How do you grip a surface that mixes oil with both kinds of charge? Our target, an HPt domain-containing protein from Spirochaetota, offers leucines and an isoleucine between a basic patch and an acidic one. A binder has to cover that greasy middle without stranding the charges around it.

Here is the target sequence, possibly one domain of a larger protein: MEHFDKIALIKRVKNNDSLLSKLIEIAKEDIPEDIKTLEIQFKNAEYSKMKETAHSIKGTGLNMSFDYLAEIALELEKINETEYNSIPELITSLKNEFALLLKEL

And here is our starting minibinder, 71 residues long: DEEELEEIRRTLRRFRRAAINLLFRVSDAEEDFEEEGGDEELLEFLEELKDALEDLIEAFREFERVVEELR

Predicted complex (target, then binder):
């Protein structure tokens, strides 16, 4: 139910509203660019690169306490060749989760 | 020349992301040491490192903006 644990993020940056605002602004720029990159890599069958991009999205999600986003990214990062048919659904889930996050940021 | 600008942009972004990751690792470590009643000297060092990382993040972000405007 909680897509963004804002209290957790505020605690981790301890009374630094300027830093918090900068990190949120940076994530709003990085995440959609990474999702776009990941989608292109999937379409080009560049699965190893796609997993590296997923790792980056997961890292951003964990840092910012975007736990659902990080979970979807982890699934893409560790996906087995036999499950590649589910990649489009996972990409759609990333896009939908980011859209929900934007409403709370 | 455009190819060189793009490589510079990608490298600056990579460094900025690494600095952000390190900032969070330092923040997590600081919290752990505070819970354990950690050494005040160590906690002061961690705060100084966080301040330096914040400056570094802002600098790389500004460099990225400059490179983007040259495109």
């Amino acid at each position: 139910m909680e897509h963004f644990d804002k209290i957790a993020l505020i605690k981790r940056v301890k009374n630094n509203d300027s830093l918090l605002s900068k990190l949120i602004e940076i994530a709003k720029e990085d995440i959609p660019e990474d999702i776009k990159t990941l989608e292109i890599q999937f379409k080009n069958a560049e699965y190893s690169k796609m997993k590296e991009t997923a790792h980056s999205i997961k890292g951003t999600g964990l840092n910012m306490s975007f736990d659902y986003l990080a979970e979807i990214a982890l699934e893409l990062e560790k996906i087995n060749e036999t499950e590649y048919n589910s990649i489009p659904e996972l990409i759609t889930s990333l896009k939908n989760e980011f859209a929900l996050l934007l409403k709370e940021l | 020349d455009e190819e060189e600008l793009e490589e510079i942009r990608r490298t600056l972004r990579r460094f900025r992301r690494a600095a952000i990751n390190l900032l969070f690792r330092v923040s997590d470590a600081e919290e752990d040491f505070e819970e354990e009643g950690g050494d005040e000297e160590l906690l002061e060092f961690l705060e100084e490192l966080k301040d330096a990382l914040e400056d570094l993040i802002e600098a790389f972000r500004e460099f990225e903006r400059v490179v983007e405007e040259l495109r």

Every structure and binding effect here comes from prediction, not from laboratory measurement. Each trial makes its swaps in the best binder so far, which we call the template.

We begin with p.Phe24Tyr, in the binder's first helix. Relative to the template, it makes the predicted interaction weaker. The phenylalanine nestles against the target's Leu9, Arg12, Leu23 and Asn63. Tyrosine hydrogen-bonds to the Asn63 backbone but leaves Leu9, and the binder shifts, pulling its Ile20 off target Ile26. Accommodating the hydroxyl probably costs more than the new bond repays.

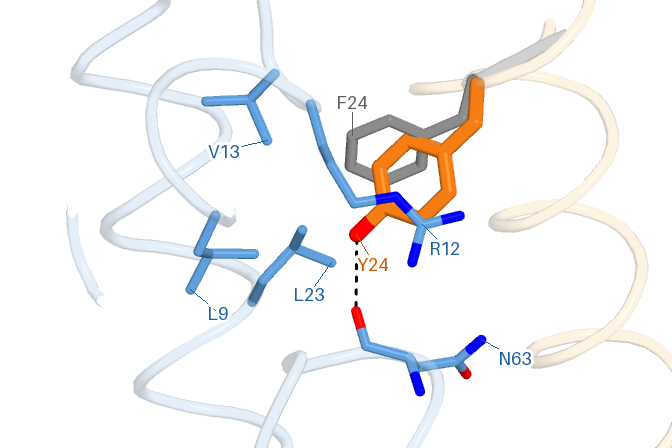
The p.Phe24Tyr swap, with the old binder overlaid on the new pose: old side chain gray, new orange, and target Leu9, Arg12, Leu23 and Asn63 blue. Here and below, any dashes link polar atoms that lie close in one sampled model; only those that persist from model to model count as bonds in the text.

In the same helix, p.Arg13Lys is expected to leave affinity about intact. Arginine forms salt bridges with the target's Asp30, Glu33 and Asp34, and lysine keeps those to Glu33 and Asp34. A positive charge seems sufficient here. The template stays.

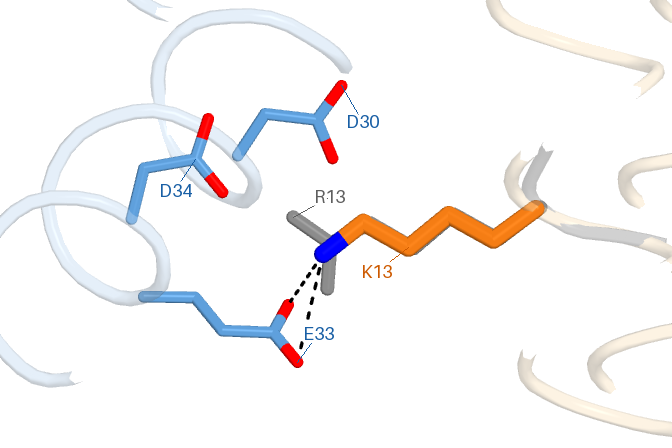
The p.Arg13Lys swap beside target Asp30, Glu33 and Asp34.

The predicted effect of p.Phe24Leu on affinity is detrimental. Leucine still meets target Arg12 and Asn63, but loses target Leu9 and Leu23. Being greasy is apparently not enough without the ring's reach.

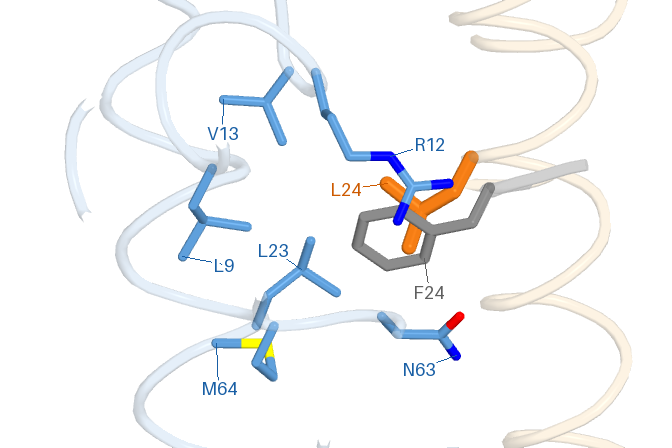
The p.Phe24Leu swap among target Leu9, Arg12, Leu23 and Asn63.

In the p.Phe24Trp variant, the modelled interaction is weakened. Tryptophan keeps phenylalanine's partners and adds target Val13, yet binder Ile20 loses target Leu23, and binder Leu23 loses target Leu19. The larger ring may prop its neighbours away from the surface.

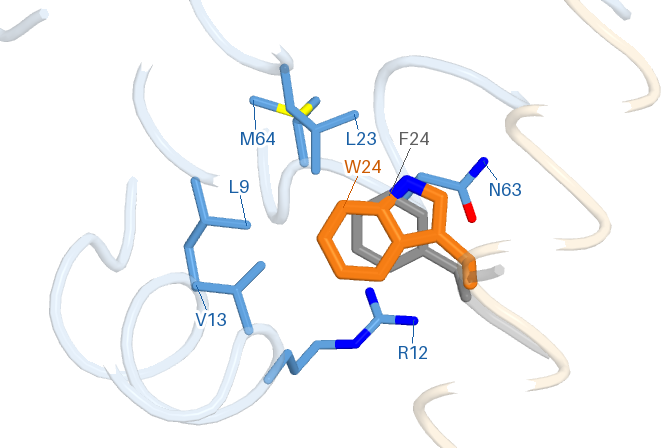
The p.Phe24Trp swap among target Leu9, Arg12, Val13, Leu23 and Asn63.

For p.Glu54Phe, in the second helix, the model expects binding to fall. Glutamate lies against target Leu19 and hydrogen-bonds to target Asn16. Phenylalanine touches Leu19 and nearby Lys22 but cannot make that bond, which suggests the polar tip matters.

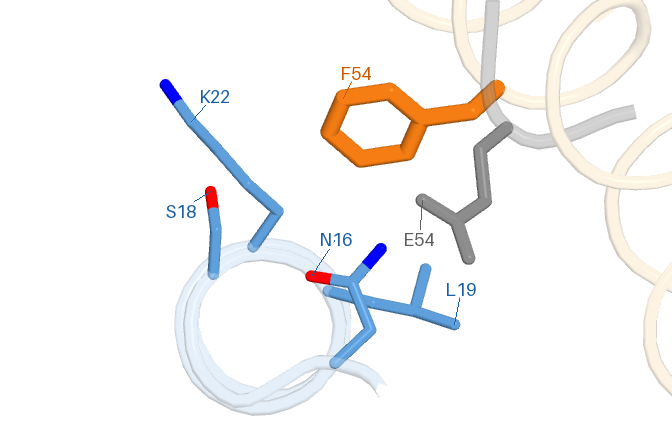
The p.Glu54Phe swap near target Asn16, Leu19 and Lys22.

In silico, the p.Glu31Ser variant's affinity is on par with the template. A salt bridge from the first helix to target Lys11 disappears, so it looks dispensable. The template is unchanged.

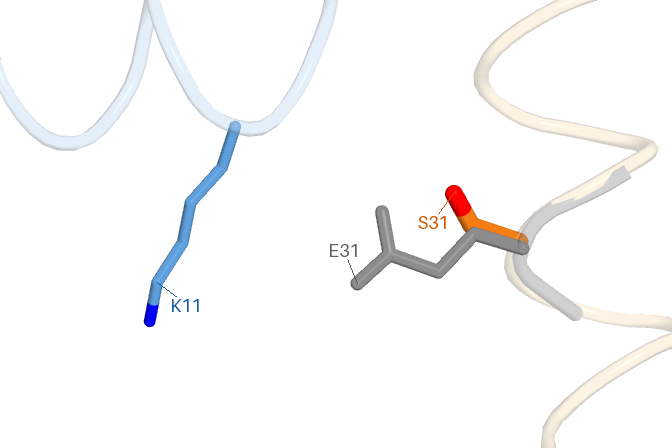
The p.Glu31Ser swap beside target Lys11.

Relative to the template, p.Lys50Leu makes the predicted interaction stronger. Neither side chain at this second-helix position holds on to the target, so direct contacts don't explain it, although binder Glu54 gains a salt bridge to target Lys22. We carry Leu50 forward.

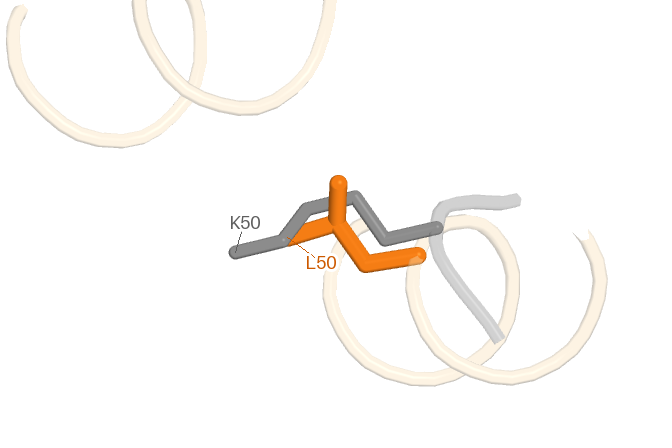
The p.Lys50Leu swap, with no target residue close enough to draw.

Together, p.Arg25Asn, p.Glu34Arg and p.Glu54Leu are expected to lower affinity sharply. Binder position 25 gives up its hydrogen bond to target Asn63, and position 34 its salt bridge to target Lys14. Leu54 rests against the target but lacks glutamate's polar links to target Asn16 and Lys22. The losses plausibly add up, though we can't apportion blame.

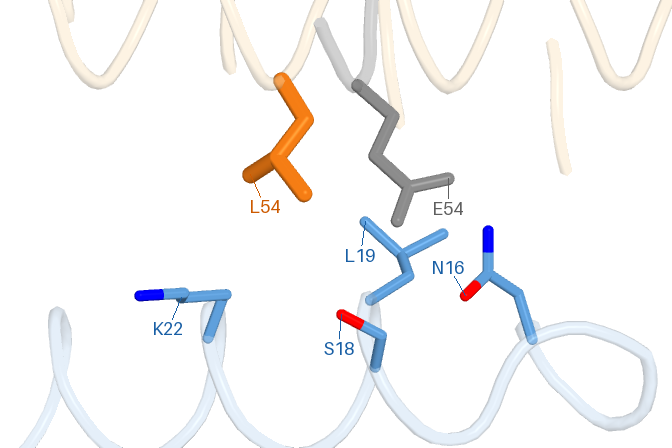
The p.Glu54Leu swap near target Asn16, Leu19 and Lys22.

The computed effect of p.Phe24His, p.Glu30Gln and p.Arg61Val on affinity is severely detrimental. Histidine hydrogen-bonds to target Arg12 but abandons the target's Leu9, Val13 and Leu23. Valine keeps target Ile26 while forfeiting arginine's salt bridge to target Glu29. Glutamine's new hydrogen bond to target Lys14 apparently cannot compensate.

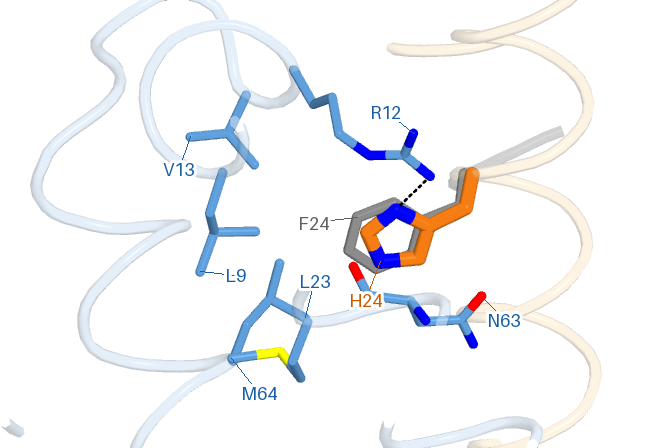
The p.Phe24His swap among target Leu9, Arg12, Val13, Leu23 and Asn63.

With p.Arg16Tyr, p.Glu58Thr and p.Arg61His, the modelled interaction is strengthened. In the first helix, tyrosine still covers target Ile26, and trades a salt bridge with target Asp30 for packing and a hydrogen bond. In the second, threonine settles against target Lys22, which glutamate only grazed. Histidine keeps arginine's packing and replaces its salt bridge with hydrogen bonds to target Lys22 and Glu29. Rings with polar edges may suit this border between grease and charge, but no swap is isolated. All three enter the template.

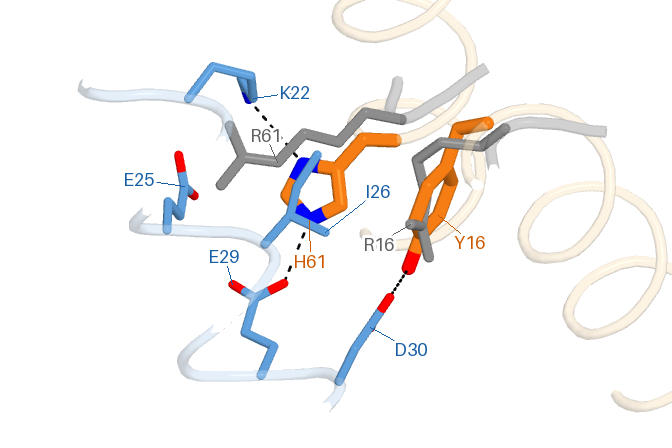
The p.Arg61His and p.Arg16Tyr swaps with target Lys22, Glu25, Ile26, Glu29 and Asp30.

For p.Phe24His, p.Glu62Asp and p.Arg65Tyr, the model expects binding to fall steeply. It cannot place the binder reliably, so we have no new contacts to read. Binder Glu62 and Arg65 only brush the target in the template, making the loss of the well-packed Phe24 our likeliest suspect.

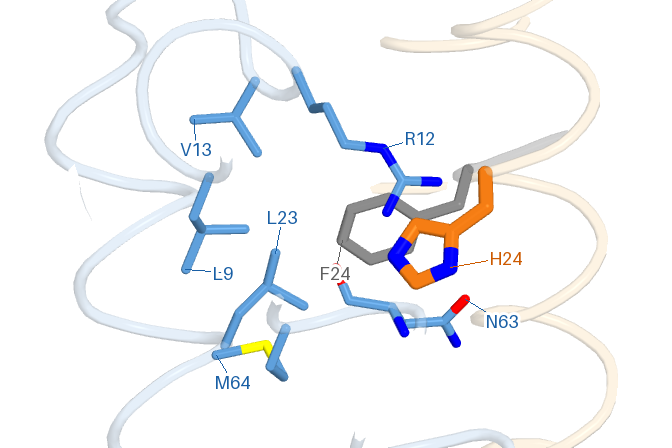
The p.Phe24His swap, overlaid on the earlier pose, with target Leu9, Arg12, Leu23 and Asn63.

In silico, affinity with p.Arg9Tyr, p.Tyr16His and p.Asp28Ser declines far below the template's. The first helix loses salt bridges from Arg9 to target Glu33 and from Asp28 to target Arg12. Histidine keeps target Ile26 but lets go of target Asp30. Loosening both charged patches at once may be too much.

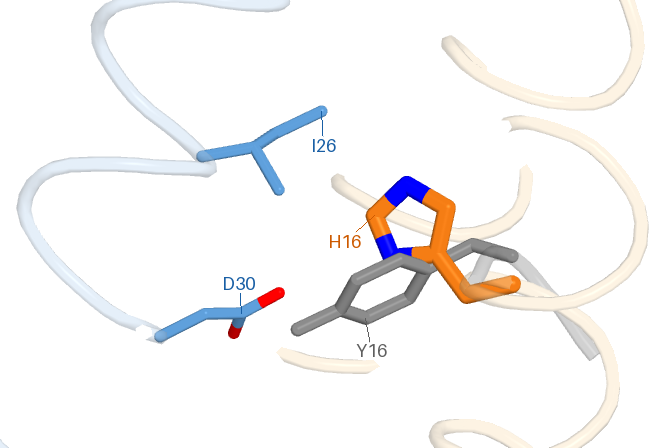
The p.Tyr16His swap beside target Ile26 and Asp30.

Relative to the template, p.Leu23Tyr, p.Glu30Tyr and p.Glu62Asp make the predicted interaction neither clearly stronger nor weaker. Binder Tyr23 keeps target Leu19 and adds Val13 nearby, while the aspartate pairs with target Lys22. Binder Tyr30 leans on target Lys14, whose salt bridge passes to binder Glu31. Extra contacts need not mean progress, and the template stays.

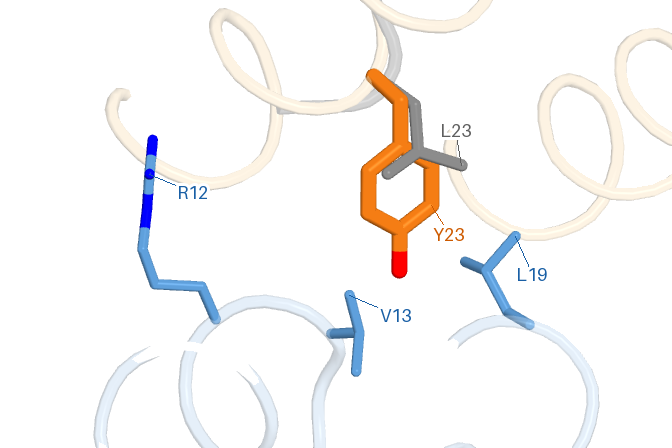
The p.Leu23Tyr swap near target Arg12, Val13 and Leu19.

The combination of p.Glu30His, p.Glu31Ser and p.Asp32Ala is expected to raise affinity. The glutamates' salt bridges to target Lys14 and Lys11 go. Instead, histidine lies along Lys14, and both it and serine hydrogen-bond to that loop residue. Binder position 32 has no lasting contact either way. A close fit may be worth more than exposed charge pairs, which compete with water. The serine alone was neutral on an earlier template, so we credit the set and carry it forward.

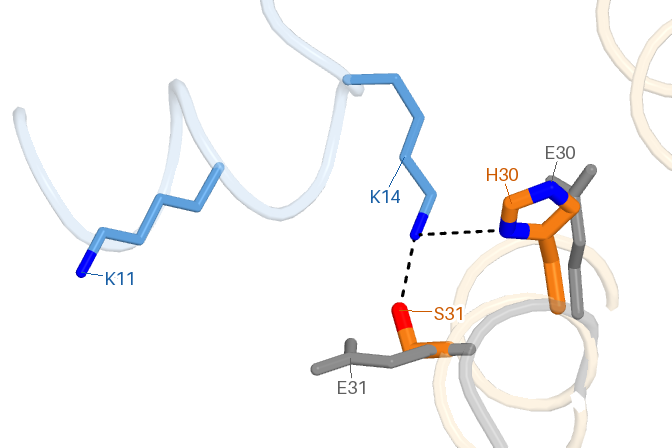
The p.Glu30His and p.Glu31Ser swaps beside target Lys11 and Lys14.

The predicted effect of p.Leu23Arg, p.Ser27His and p.Leu50Gly on affinity is heavily detrimental, and no trustworthy arrangement of the complex emerges, so we can only infer why. Arginine brings charge to where leucine met target Leu19. Histidine replaces a small serine bonded to the backbone of target Arg12, and glycine tends to destabilize helices.

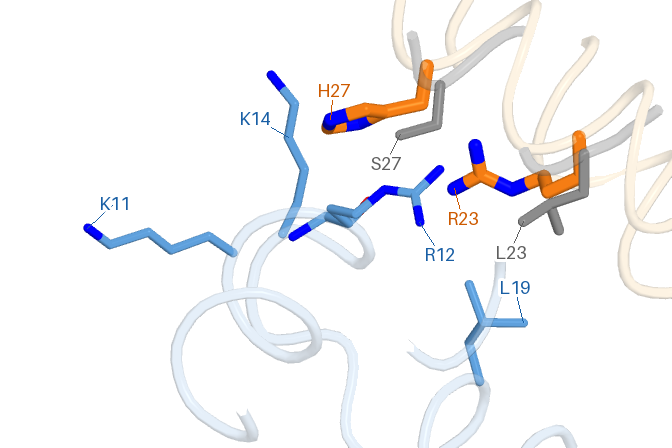
The p.Ser27His and p.Leu23Arg swaps with target Lys11, Arg12, Lys14 and Leu19.

In the p.Leu70Met variant, the modelled interaction is preserved. At this end of the second helix, neither side chain engages the target. We keep leucine.

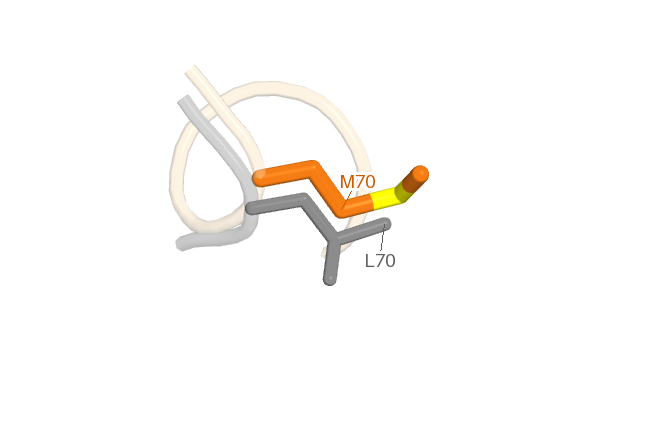
The p.Leu70Met swap, with no target residue near enough to show.

For p.Glu64Phe, the model expects binding to fall a long way. You might have guessed otherwise, since glutamate sits near the like charge of target Glu29. But phenylalanine hardly reaches that residue, and binder His61 loses its hydrogen bond to target Lys22 and its packing against target Glu25. The damage may be indirect, passing through this neighbour one turn away.

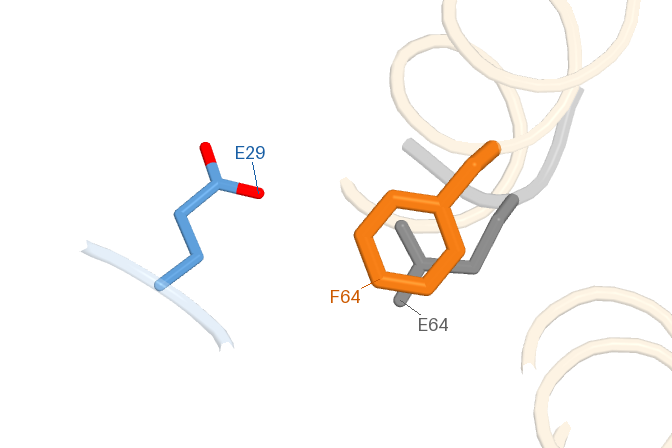
The p.Glu64Phe swap beside target Glu29.

In silico, affinity with p.Glu2Arg, p.Leu23Phe and p.Arg65Lys declines relative to the template. Binder position 2 stays out of the interface, and phenylalanine adds target Val13. Lysine keeps the salt bridge to target Glu29 without arginine's packing, while binder Arg9 loses its bridge to target Glu33. A poorer fit along the acidic patch could be responsible.

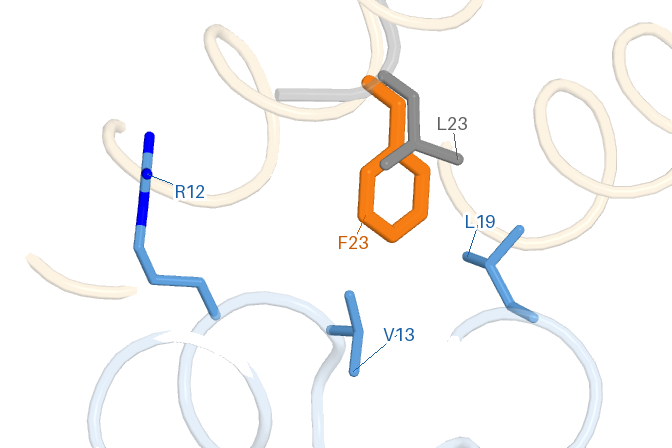
The p.Leu23Phe swap near target Arg12, Val13 and Leu19.

Relative to the template, p.Arg13Asn, p.Arg17Ser and p.Arg25Gln make the predicted interaction much weaker, and the binder's placement becomes uncertain. In the template, Arg13 and Arg17 both pair with target Asp30 and Asp34. Removing their charges probably outweighs any relief of repulsion between binder Arg25 and target Arg12.

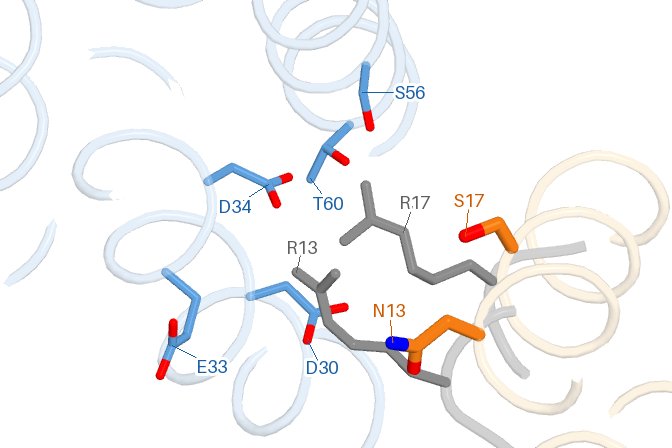
The p.Arg13Asn and p.Arg17Ser swaps with target Asp30, Glu33 and Asp34.

Our best design therefore carries p.Arg16Tyr, p.Glu30His, p.Glu31Ser, p.Asp32Ala, p.Lys50Leu, p.Glu58Thr and p.Arg61His. It is predicted to bind far better than the start, with a confidently modelled interface.

Here is its sequence: DEEELEEIRRTLRRFYRAAINLLFRVSDAHSAFEEEGGDEELLEFLEELLDALEDLITAFHEFERVVEELR

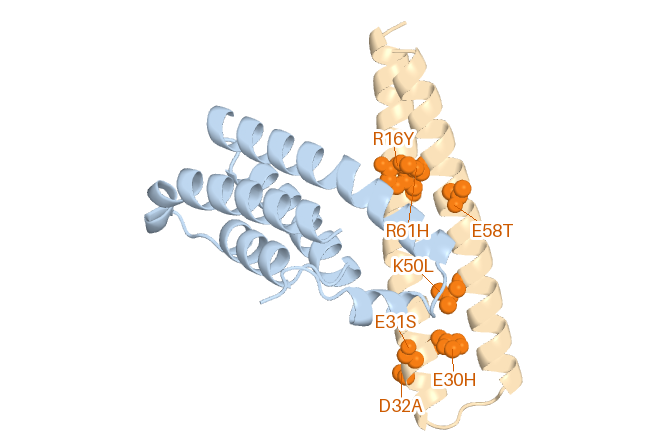
The whole final complex, target pale blue and binder pale orange, with side chains that differ from the start as orange spheres.

So what does this target want? The predictions favor a hydrophobic centre made of the binder's Ile20, Leu23 and Phe24, with phenylalanine preferred over every alternative tried at 24. They favor positive charge at binder positions 13 and 17, and probably 9, facing the acidic patch, while binder Asp28 answers target Arg12.

Around that centre, they favor binder side chains that both pack and hydrogen-bond: Tyr16 and His61 over target Ile26, His30 with help from Ser31 at target Lys14, and Glu54 by target Asn16. Remember that the evidence for those rings comes from grouped swaps. Leucine is also preferred at binder position 50, for reasons the contacts leave open.

What the predictions disfavor is resizing the binder's Phe24 or making it polar, putting hydrophobic residues in place of its Glu54 or Glu64, and stripping away the positive charges that meet the target's acids.